Mutating a minibinder against a phage integrase SAM-like domain-containing protein

The target was a phage integrase SAM-like domain-containing protein from Lysinibacillus.

Target sequence: MTLHDYLDFWMKEYVDLKLEPNTYYNYESTIRNHIAPHLGKYKVKSLTPHVTQQFINLKTREGYARQSLSIIIGILSKALNHAVYPYKYIKENPIHYVELMKDKKRKPTREELKIQPKDI

Starting minibinder, 74 residues: EDELYREAFAFVELYRDLDPKDPEARREFEDEAEEQIKRFILDDPAYTEKDRFNLFHAVLRYLDQIMEEKAAAQ

Predicted complex (target, then binder):
């Protein structure tokens, strides 16, 4: 079972059935444009932390902002968690070892760490 | 400006359809939030455990606000 086949299964069995249409289209677009082109041919069991980290490094070099990478990783991680349980196709989620690029030169202040309503 | 908050809030939006009556879905969100916070700040010495705790609670509170706003809109 390739990652592409698994993600198609997961989209039909979970996302389409359980989540709202706008969420479905957002997930579908991210998978089609960012995940499947680079990772889709891998067998799900062949997704190692190394392969996953290389994918994220590639997207970073393409110039995607960290919040966009967070969305891509978040969707992939959610799908792979379900591949561990309940679907049991893999034993562990390889993306849990992946790091994002750090903001090299800046620390958030206490004020920047506060929640504000509608901070989008 | 603050990419850390934007990263965290972008992540929370993936869970905006979380069923508030499903404790397994809530646990999944919380576990993934913990993993994302590790990715943001775990090996950066600029952040303390207090910073991690504050960010985690910011993430939880933002999802609760989304859930409240959706409930009020229906």
């Amino acid at each position: 079972m390739t990652l592409h086949d698994y993600l198609d299964f997961w989209m039909k069995e979970y996302v389409d059935l359980k989540l709202e249409p706008n969420t479905y289209y957002n997930y579908e677009s991210t998978i089609r444009n960012h995940i499947a082109p680079h990772l889709g041919k891998y067998k799900v069991k062949s997704l190692t932390p190394h392969v996953t980290q290389q994918f994220i490094n590639l997207k970073t070099r393409e110039g995607y902002a960290r919040q966009s990478l967070s969305i891509i990783i978040g969707i992939l991680s959610k799908a792979l968690n379900h591949a561990v349980y309940p679907y049991k196709y893999i034993k562990e989620n390889p993306i849990h070892y992946v790091e994002l690029m750090k903001d090299k030169k800046r620390k958030p202040t206490r004020e920047e760490l506060k929640i504000q309503p509608k901070d989008i | 400006e603050d990419e850390l908050y934007r990263e965290a809030f972008a992540f929370v939006e993936l869970y905006r359809d979380l069923d508030p009556k499903d404790p397994e879905a809530r646990r999944e969100f919380e576990d993934e939030a913990e993993e994302q916070i590790k990715r943001f700040i775990l090996d950066d010495p600029a952040y303390t455990e207090k910073d991690r705790f504050n960010l985690f609670h910011a993430v939880l509170r933002y999802l609760d606000q989304i859930m409240e706003e959706k409930a009020a809109a229906q």

Every structure and binding outcome here is a prediction, with no experimental measurement behind it.

1. Glu7Arg/Glu32His came out far behind the starting design in the prediction. In the binder's first helix, Glu7 had formed a salt bridge with target Arg66, while Glu32 in the second helix had hydrogen-bonded to target Ser77, Asn81 and His96. The variant could not be placed reliably. Arginine would probably repel Arg66, and histidine may not reproduce a carboxylate's hydrogen bonds, but the two effects were not separated. The start remained the working design.

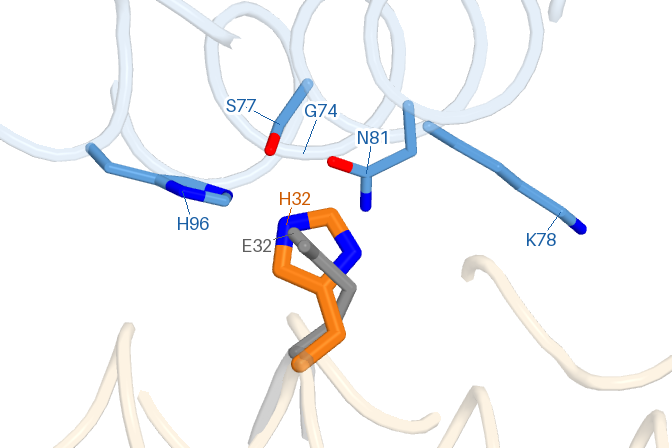
Glu32His overlaid on the starting pose, with the old side chain in gray, the new one in orange and target residues, including Ser77, Asn81 and His96, in blue. Here and below, any dashes link polar atoms that lie close in one sampled model; the text goes by what most predictions agree on, which may be fewer bonds.

2. With Phe9His, computed binding went down sharply. Phe9, in the binder's first helix, had no consistent contact with the target, so the contacts do not explain why the variant lacked a well-defined pose. A more polar ring may have disturbed the binder's own packing.

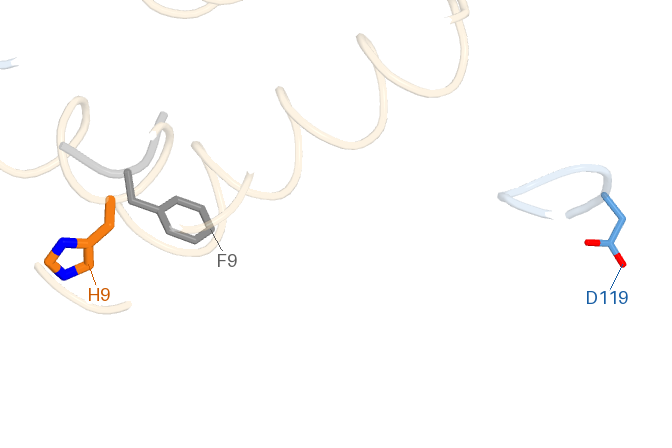
Phe9His, shown with target Asp119.

3. Glu32Asn ranked far worse, and no dependable complex emerged. Asparagine can form hydrogen bonds, but it is neutral and one carbon shorter than glutamate. Spanning target Ser77, Asn81 and His96 from the second helix probably required the original reach, the charge or both.

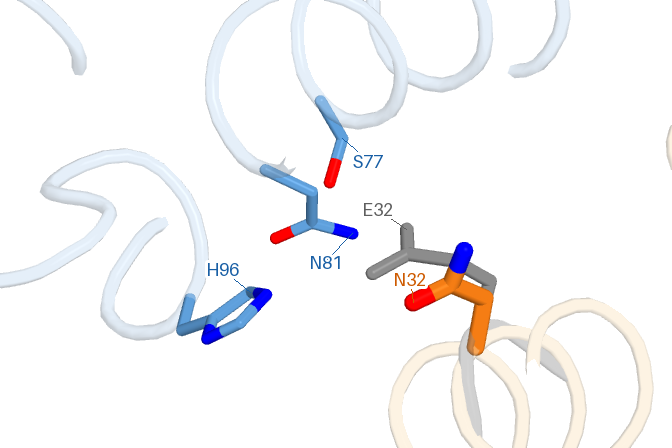
Glu32Asn overlaid on the starting pose, with target Ser77, Asn81 and His96.

4. Asp44His/Ala58Val was predicted to impair binding. Asp44, in the loop after the binder's second helix, had only grazed target Lys102, and Ala58 in the third helix had no regular target partner. The variant's placement was uncertain. Losing a negative charge near a lysine could have mattered, as could putting a beta-branched valine into a helix.

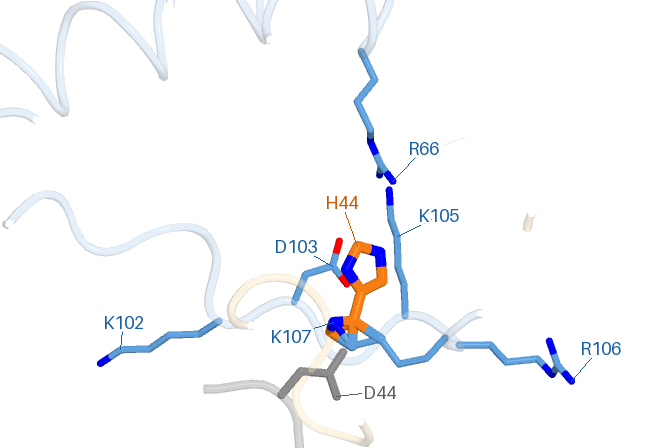
Asp44His among target residues including Lys102, Lys105, Arg106 and Lys107.

5. Phe9Leu/Tyr15Phe fell far behind in the prediction. Both positions lay in the binder's first helix, where Tyr15 had rested against target Lys78 and Phe9 had no lasting target contact. The pair removed a ring at one site and a hydroxyl at the other. Such mutations look conservative, yet the binder no longer docked convincingly, and either could have been responsible.

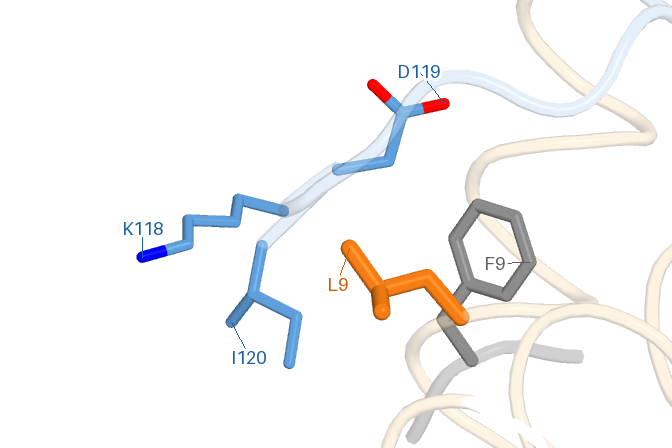
Phe9Leu overlaid on the starting pose, with target Lys118, Asp119 and Ile120.

6. His57Tyr was expected to reduce affinity greatly. His57 sat in the binder's third helix without a persistent target contact, and the variant gave no trustworthy pose. The interface offers no explanation, although the larger ring might have fitted poorly among the binder's helices.

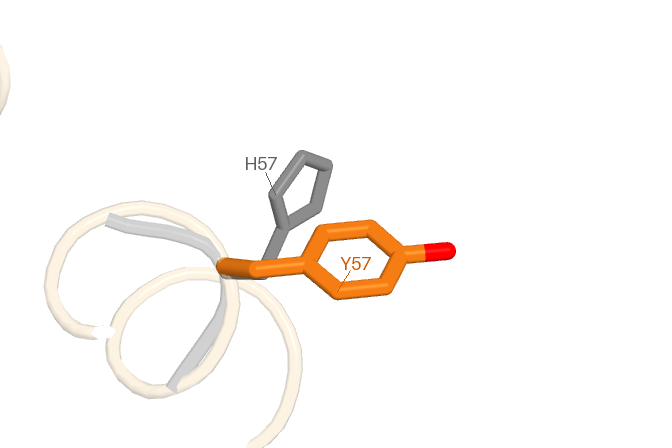
His57Tyr overlaid on the starting pose, with no target residue close enough to draw.

7. For Glu28Leu/His57Trp, computed binding dropped steeply. Glu28, in the binder's second helix, had hydrogen-bonded to target His82, which a leucine side chain cannot do. Tryptophan, like tyrosine before it, added bulk at binder position 57. With the bound arrangement unresolved, both mutations remained plausible causes.

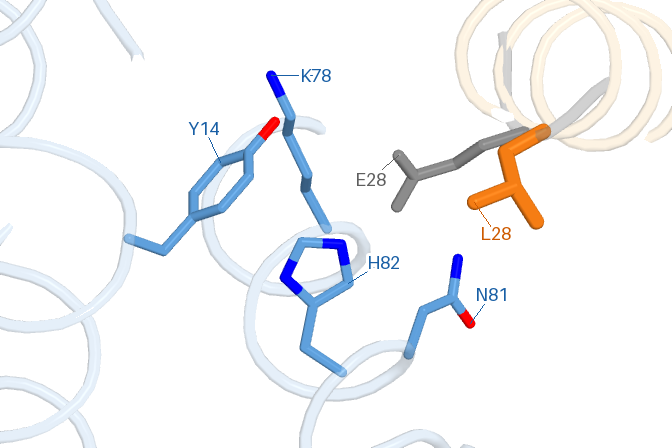
Glu28Leu overlaid on the starting pose, with target Tyr14, Lys78, Asn81 and His82.

8. Arg39Ser ranked far below the working design. From the binder's second helix, Arg39 had lain against target Ile73 and hydrogen-bonded to the backbone of target Ile95 and Val98. Arginine suits such a site because its long stem can pack while its tip donates hydrogen bonds. Serine was probably too short for either job, and the variant found no clear binding position.

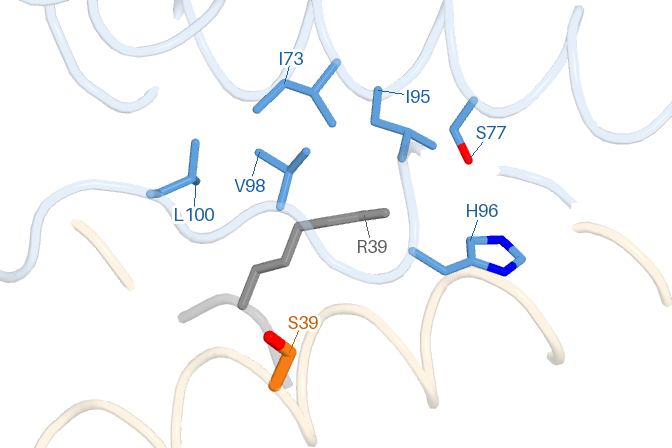
Arg39Ser overlaid on the starting pose, with target residues including Ile73, Ile95, Val98 and Leu100.

9. Phe11Leu came out behind in the prediction. Phe11, in the binder's first helix, had only brushed target Ser70, so there was little direct contact to lose, yet the modelled complex became uncertain. The ring may have supported the helix in a way that the smaller leucine could not.

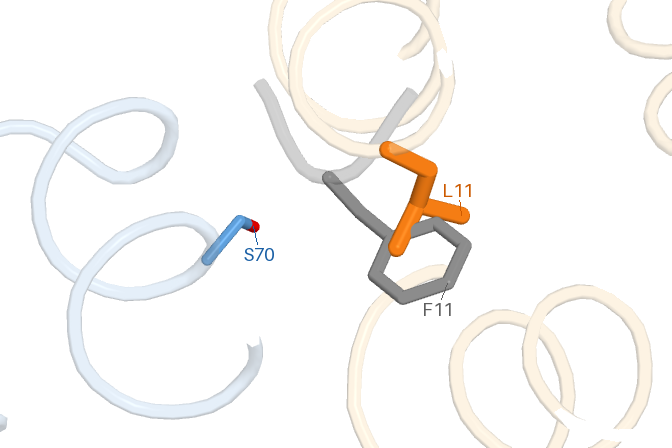
Phe11Leu beside target Ser70.

10. Tyr47Val/Ala58Met was predicted to impair binding severely. Binder loop residue Tyr47 had leaned on target Pro108, a common pairing of aromatic ring and proline that valine would struggle to imitate. Methionine also enlarged binder position 58, which had no stable target contact. The variant lacked a reliable pose, and lost packing could not be told apart from possible crowding.

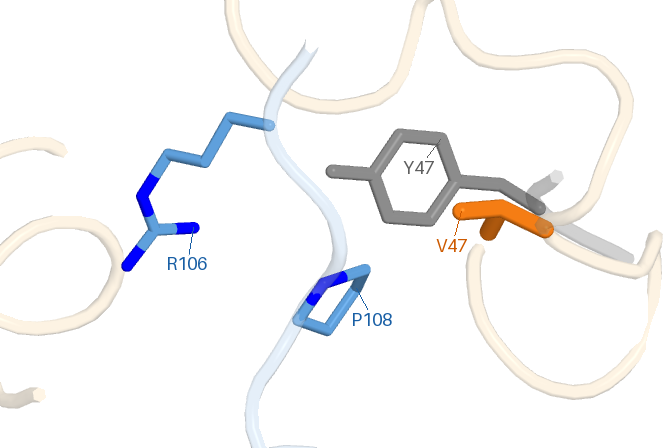
Tyr47Val with target Arg106 and Pro108.

11. Asp17Ile/Glu32Tyr ranked far worse, leaving the start as the working design. Asp17, in the loop after the binder's first helix, had touched target Leu19 and Glu20 and hydrogen-bonded to target Thr23 and the Glu20 backbone. Isoleucine removed a like charge near Glu20 but also the side chain's ability to hydrogen-bond, while tyrosine put a bulky ring at Glu32's polar site. No credible pose resulted, suggesting that the costs outweighed any relief from repulsion.

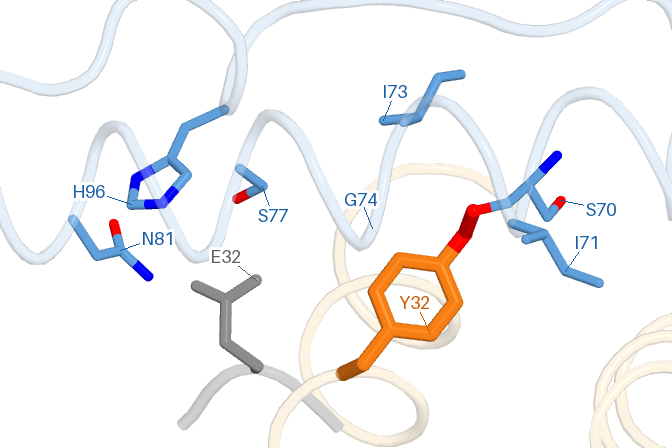
Glu32Tyr with target residues including Ile73, Ser77, Asn81 and His96.

12. Glu35Arg/Ala46Ser came out far ahead in the prediction and became the working design. In the binder's second helix, Arg35 packed against target His96 as glutamate had, while loop position 46 still had no steady target partner. The binder shifted, and its Leu14 gained packing against target Tyr27. Arginine may have eased repulsion along a very acidic binder helix, but neither mutation was tested alone, and the local contacts hardly explain so large a gain.

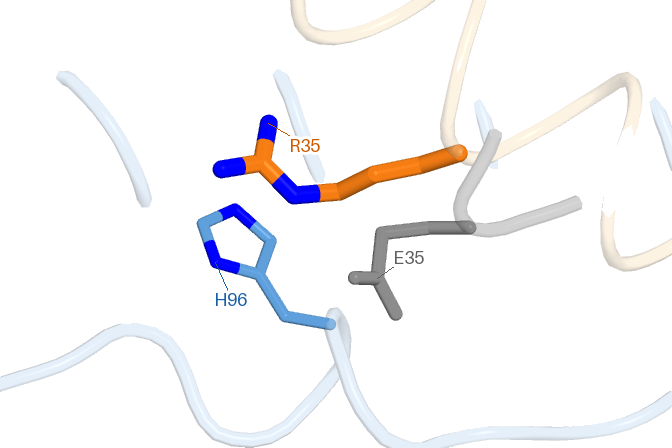
Glu35Arg beside target His96.

13. Leu14Lys/Leu42Ala sent computed binding far down. Leu14, in the binder's first helix, had nestled against target Tyr27, Ile71, Gly74 and Ile75, whereas binder loop residue Leu42 had only skimmed target Lys102. The variant had no settled pose. Burying a charged lysine in that largely nonpolar patch would probably be costly, though Leu42Ala may have contributed.

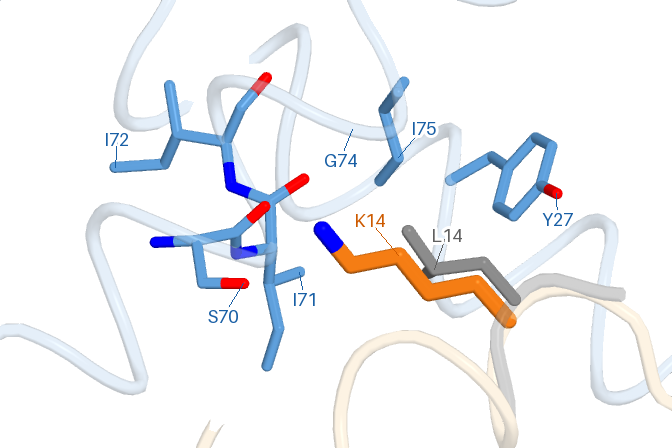
Leu14Lys overlaid on the working design's pose, with target residues including Tyr27, Ile71, Gly74 and Ile75.

14. Gln36Phe/Leu42Ala was expected to reduce affinity substantially. Gln36, in the binder's second helix, had hydrogen-bonded to both the backbone and side chain of target Ser70. Phenylalanine made only glancing contact there, and binder Ala42 lost the light touch on target Lys102. As the pose moved, binder Leu14 lost its packing against target Tyr27, and binder Arg39 its bonds to the target backbone at Ile95 and Val98. The pair's effects thus reached well beyond the mutated sites.

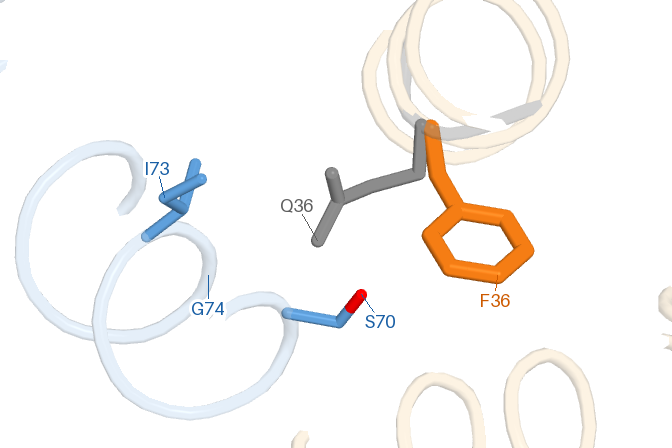
Gln36Phe with target Ser70, Ile73 and Gly74.

15. Glu7Ala was predicted to improve binding and was carried forward. Alanine gave up the first helix's salt bridge to target Arg66 but still packed against that residue, and its backbone hydrogen-bonded to target Ser70. In the shifted pose, the backbone of binder Leu14 gained a hydrogen bond to target Lys78, and binder Asp43 exchanged a like-charge approach to target Glu99 for a salt bridge with target Lys102. The small, helix-friendly side chain may have allowed a better overall fit.

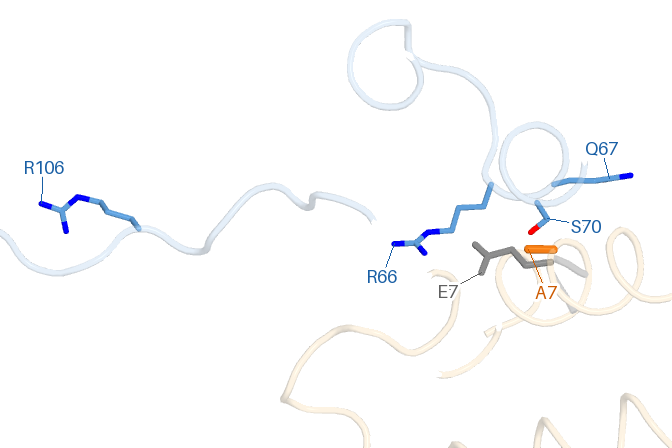
Glu7Ala with target Arg66, Gln67, Ser70 and Arg106.

16. Glu3Ala/Leu4Phe ranked far worse than the updated working design. Near the beginning of the binder's first helix, Glu3 had pressed against target Arg66, which binder Leu4 touched only lightly. The variant could not be positioned with confidence. Removing an acidic side chain beside arginine could have hurt, as could adding a large ring next to it.

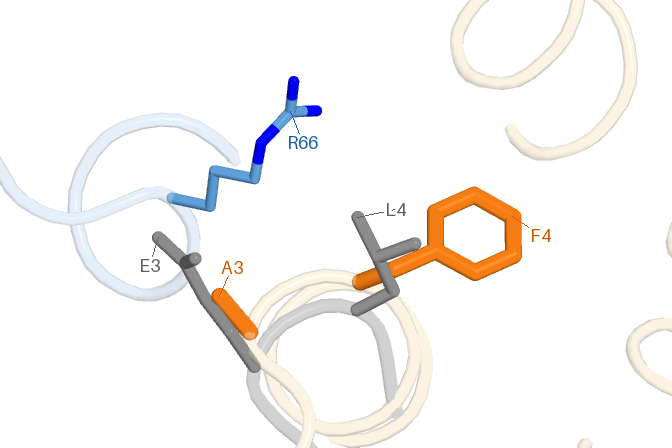
Glu3Ala/Leu4Phe overlaid on the working design's pose, with target Arg66.

17. With Glu1Met/Asp2Ser, computed binding went up, and both mutations joined the working design. Neither of these N-terminal binder positions held a consistent target contact just before or after the change. The pose adjusted, and binder Leu14 lost its backbone hydrogen bond to target Lys78, so the contacts do not account for the gain. Reduced negative charge or a change in how the first helix began may have helped.

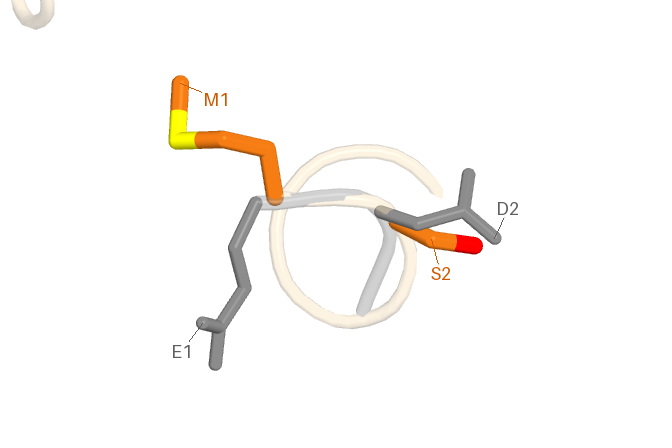
Glu1Met/Asp2Ser, with no target residue close enough to draw.

18. Leu14Trp/Phe40Asn came out far behind in the prediction and was not kept. Binder Leu14 had fitted against target Tyr27, Ile71, Gly74 and Ile75, while Phe40 in the second helix had covered target Ser70 and Leu100. No convincing complex formed in the model. Tryptophan may have been too large for the first site, or asparagine too small and polar for the second.

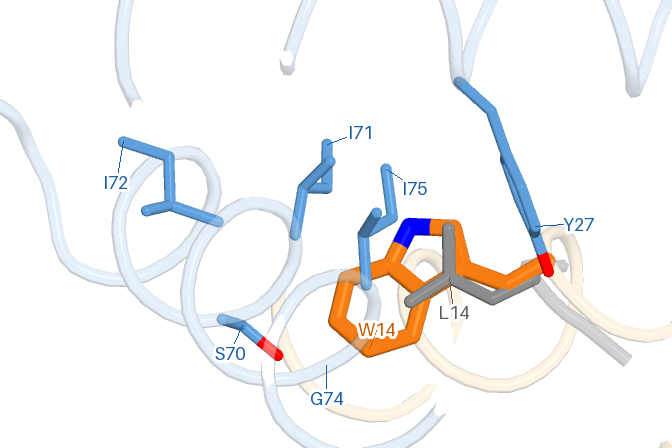
Leu14Trp overlaid on the working design's pose, with target residues including Tyr27, Ile71, Gly74 and Ile75.

The best design overall came from trial 17 and carried Glu1Met/Asp2Ser/Glu7Ala/Glu35Arg/Ala46Ser. It ranked far better than the start, with a confidently predicted interface.

Final sequence: MSELYRAAFAFVELYRDLDPKDPEARREFEDEAERQIKRFILDDPSYTEKDRFNLFHAVLRYLDQIMEEKAAAQ

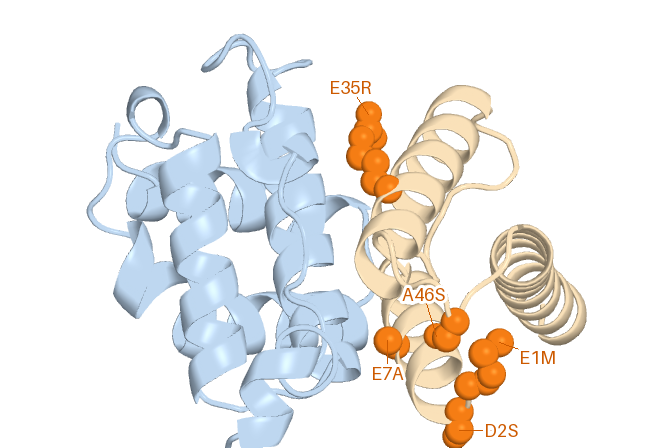
The whole final complex, with the target in pale blue, the binder in pale orange and the side chains that differ from the start as orange spheres.

Against this target, the predictions favored an interface carried mainly by the binder's first two helices. On the first, they favored a medium-sized nonpolar Leu14 against target Tyr27, Ile71, Gly74 and Ile75, and alanine over glutamate at position 7, even at the price of a salt bridge. Binder Glu3, Ala10 and Tyr15 added packing along the same helix.

On the second helix, the favored side chains were mostly long and polar. Single mutations gave the clearest support to Glu32, bonded to target Ser77, Asn81 and His96, and to Arg39, reaching the target backbone at Ile95 and Val98. The best design also placed Glu28 at target His82, Arg35 at target His96, Gln36 at target Ser70 and aromatic Phe40 at target Leu100, though these were only mutated in pairs. Elsewhere, binder Asp17 engaged target Glu20 and Thr23, binder Asp43 met target Lys102, and binder Lys70 formed a salt bridge with target Glu20.

The predictions argued against shortening binder residues 32 and 39 and, less directly, against charge or great bulk at 14 or nonpolar replacements at 17, 28 and 36. They also favored keeping binder Phe9, Phe11 and His57: each made little or no target contact, yet a single mutation at each lowered computed binding.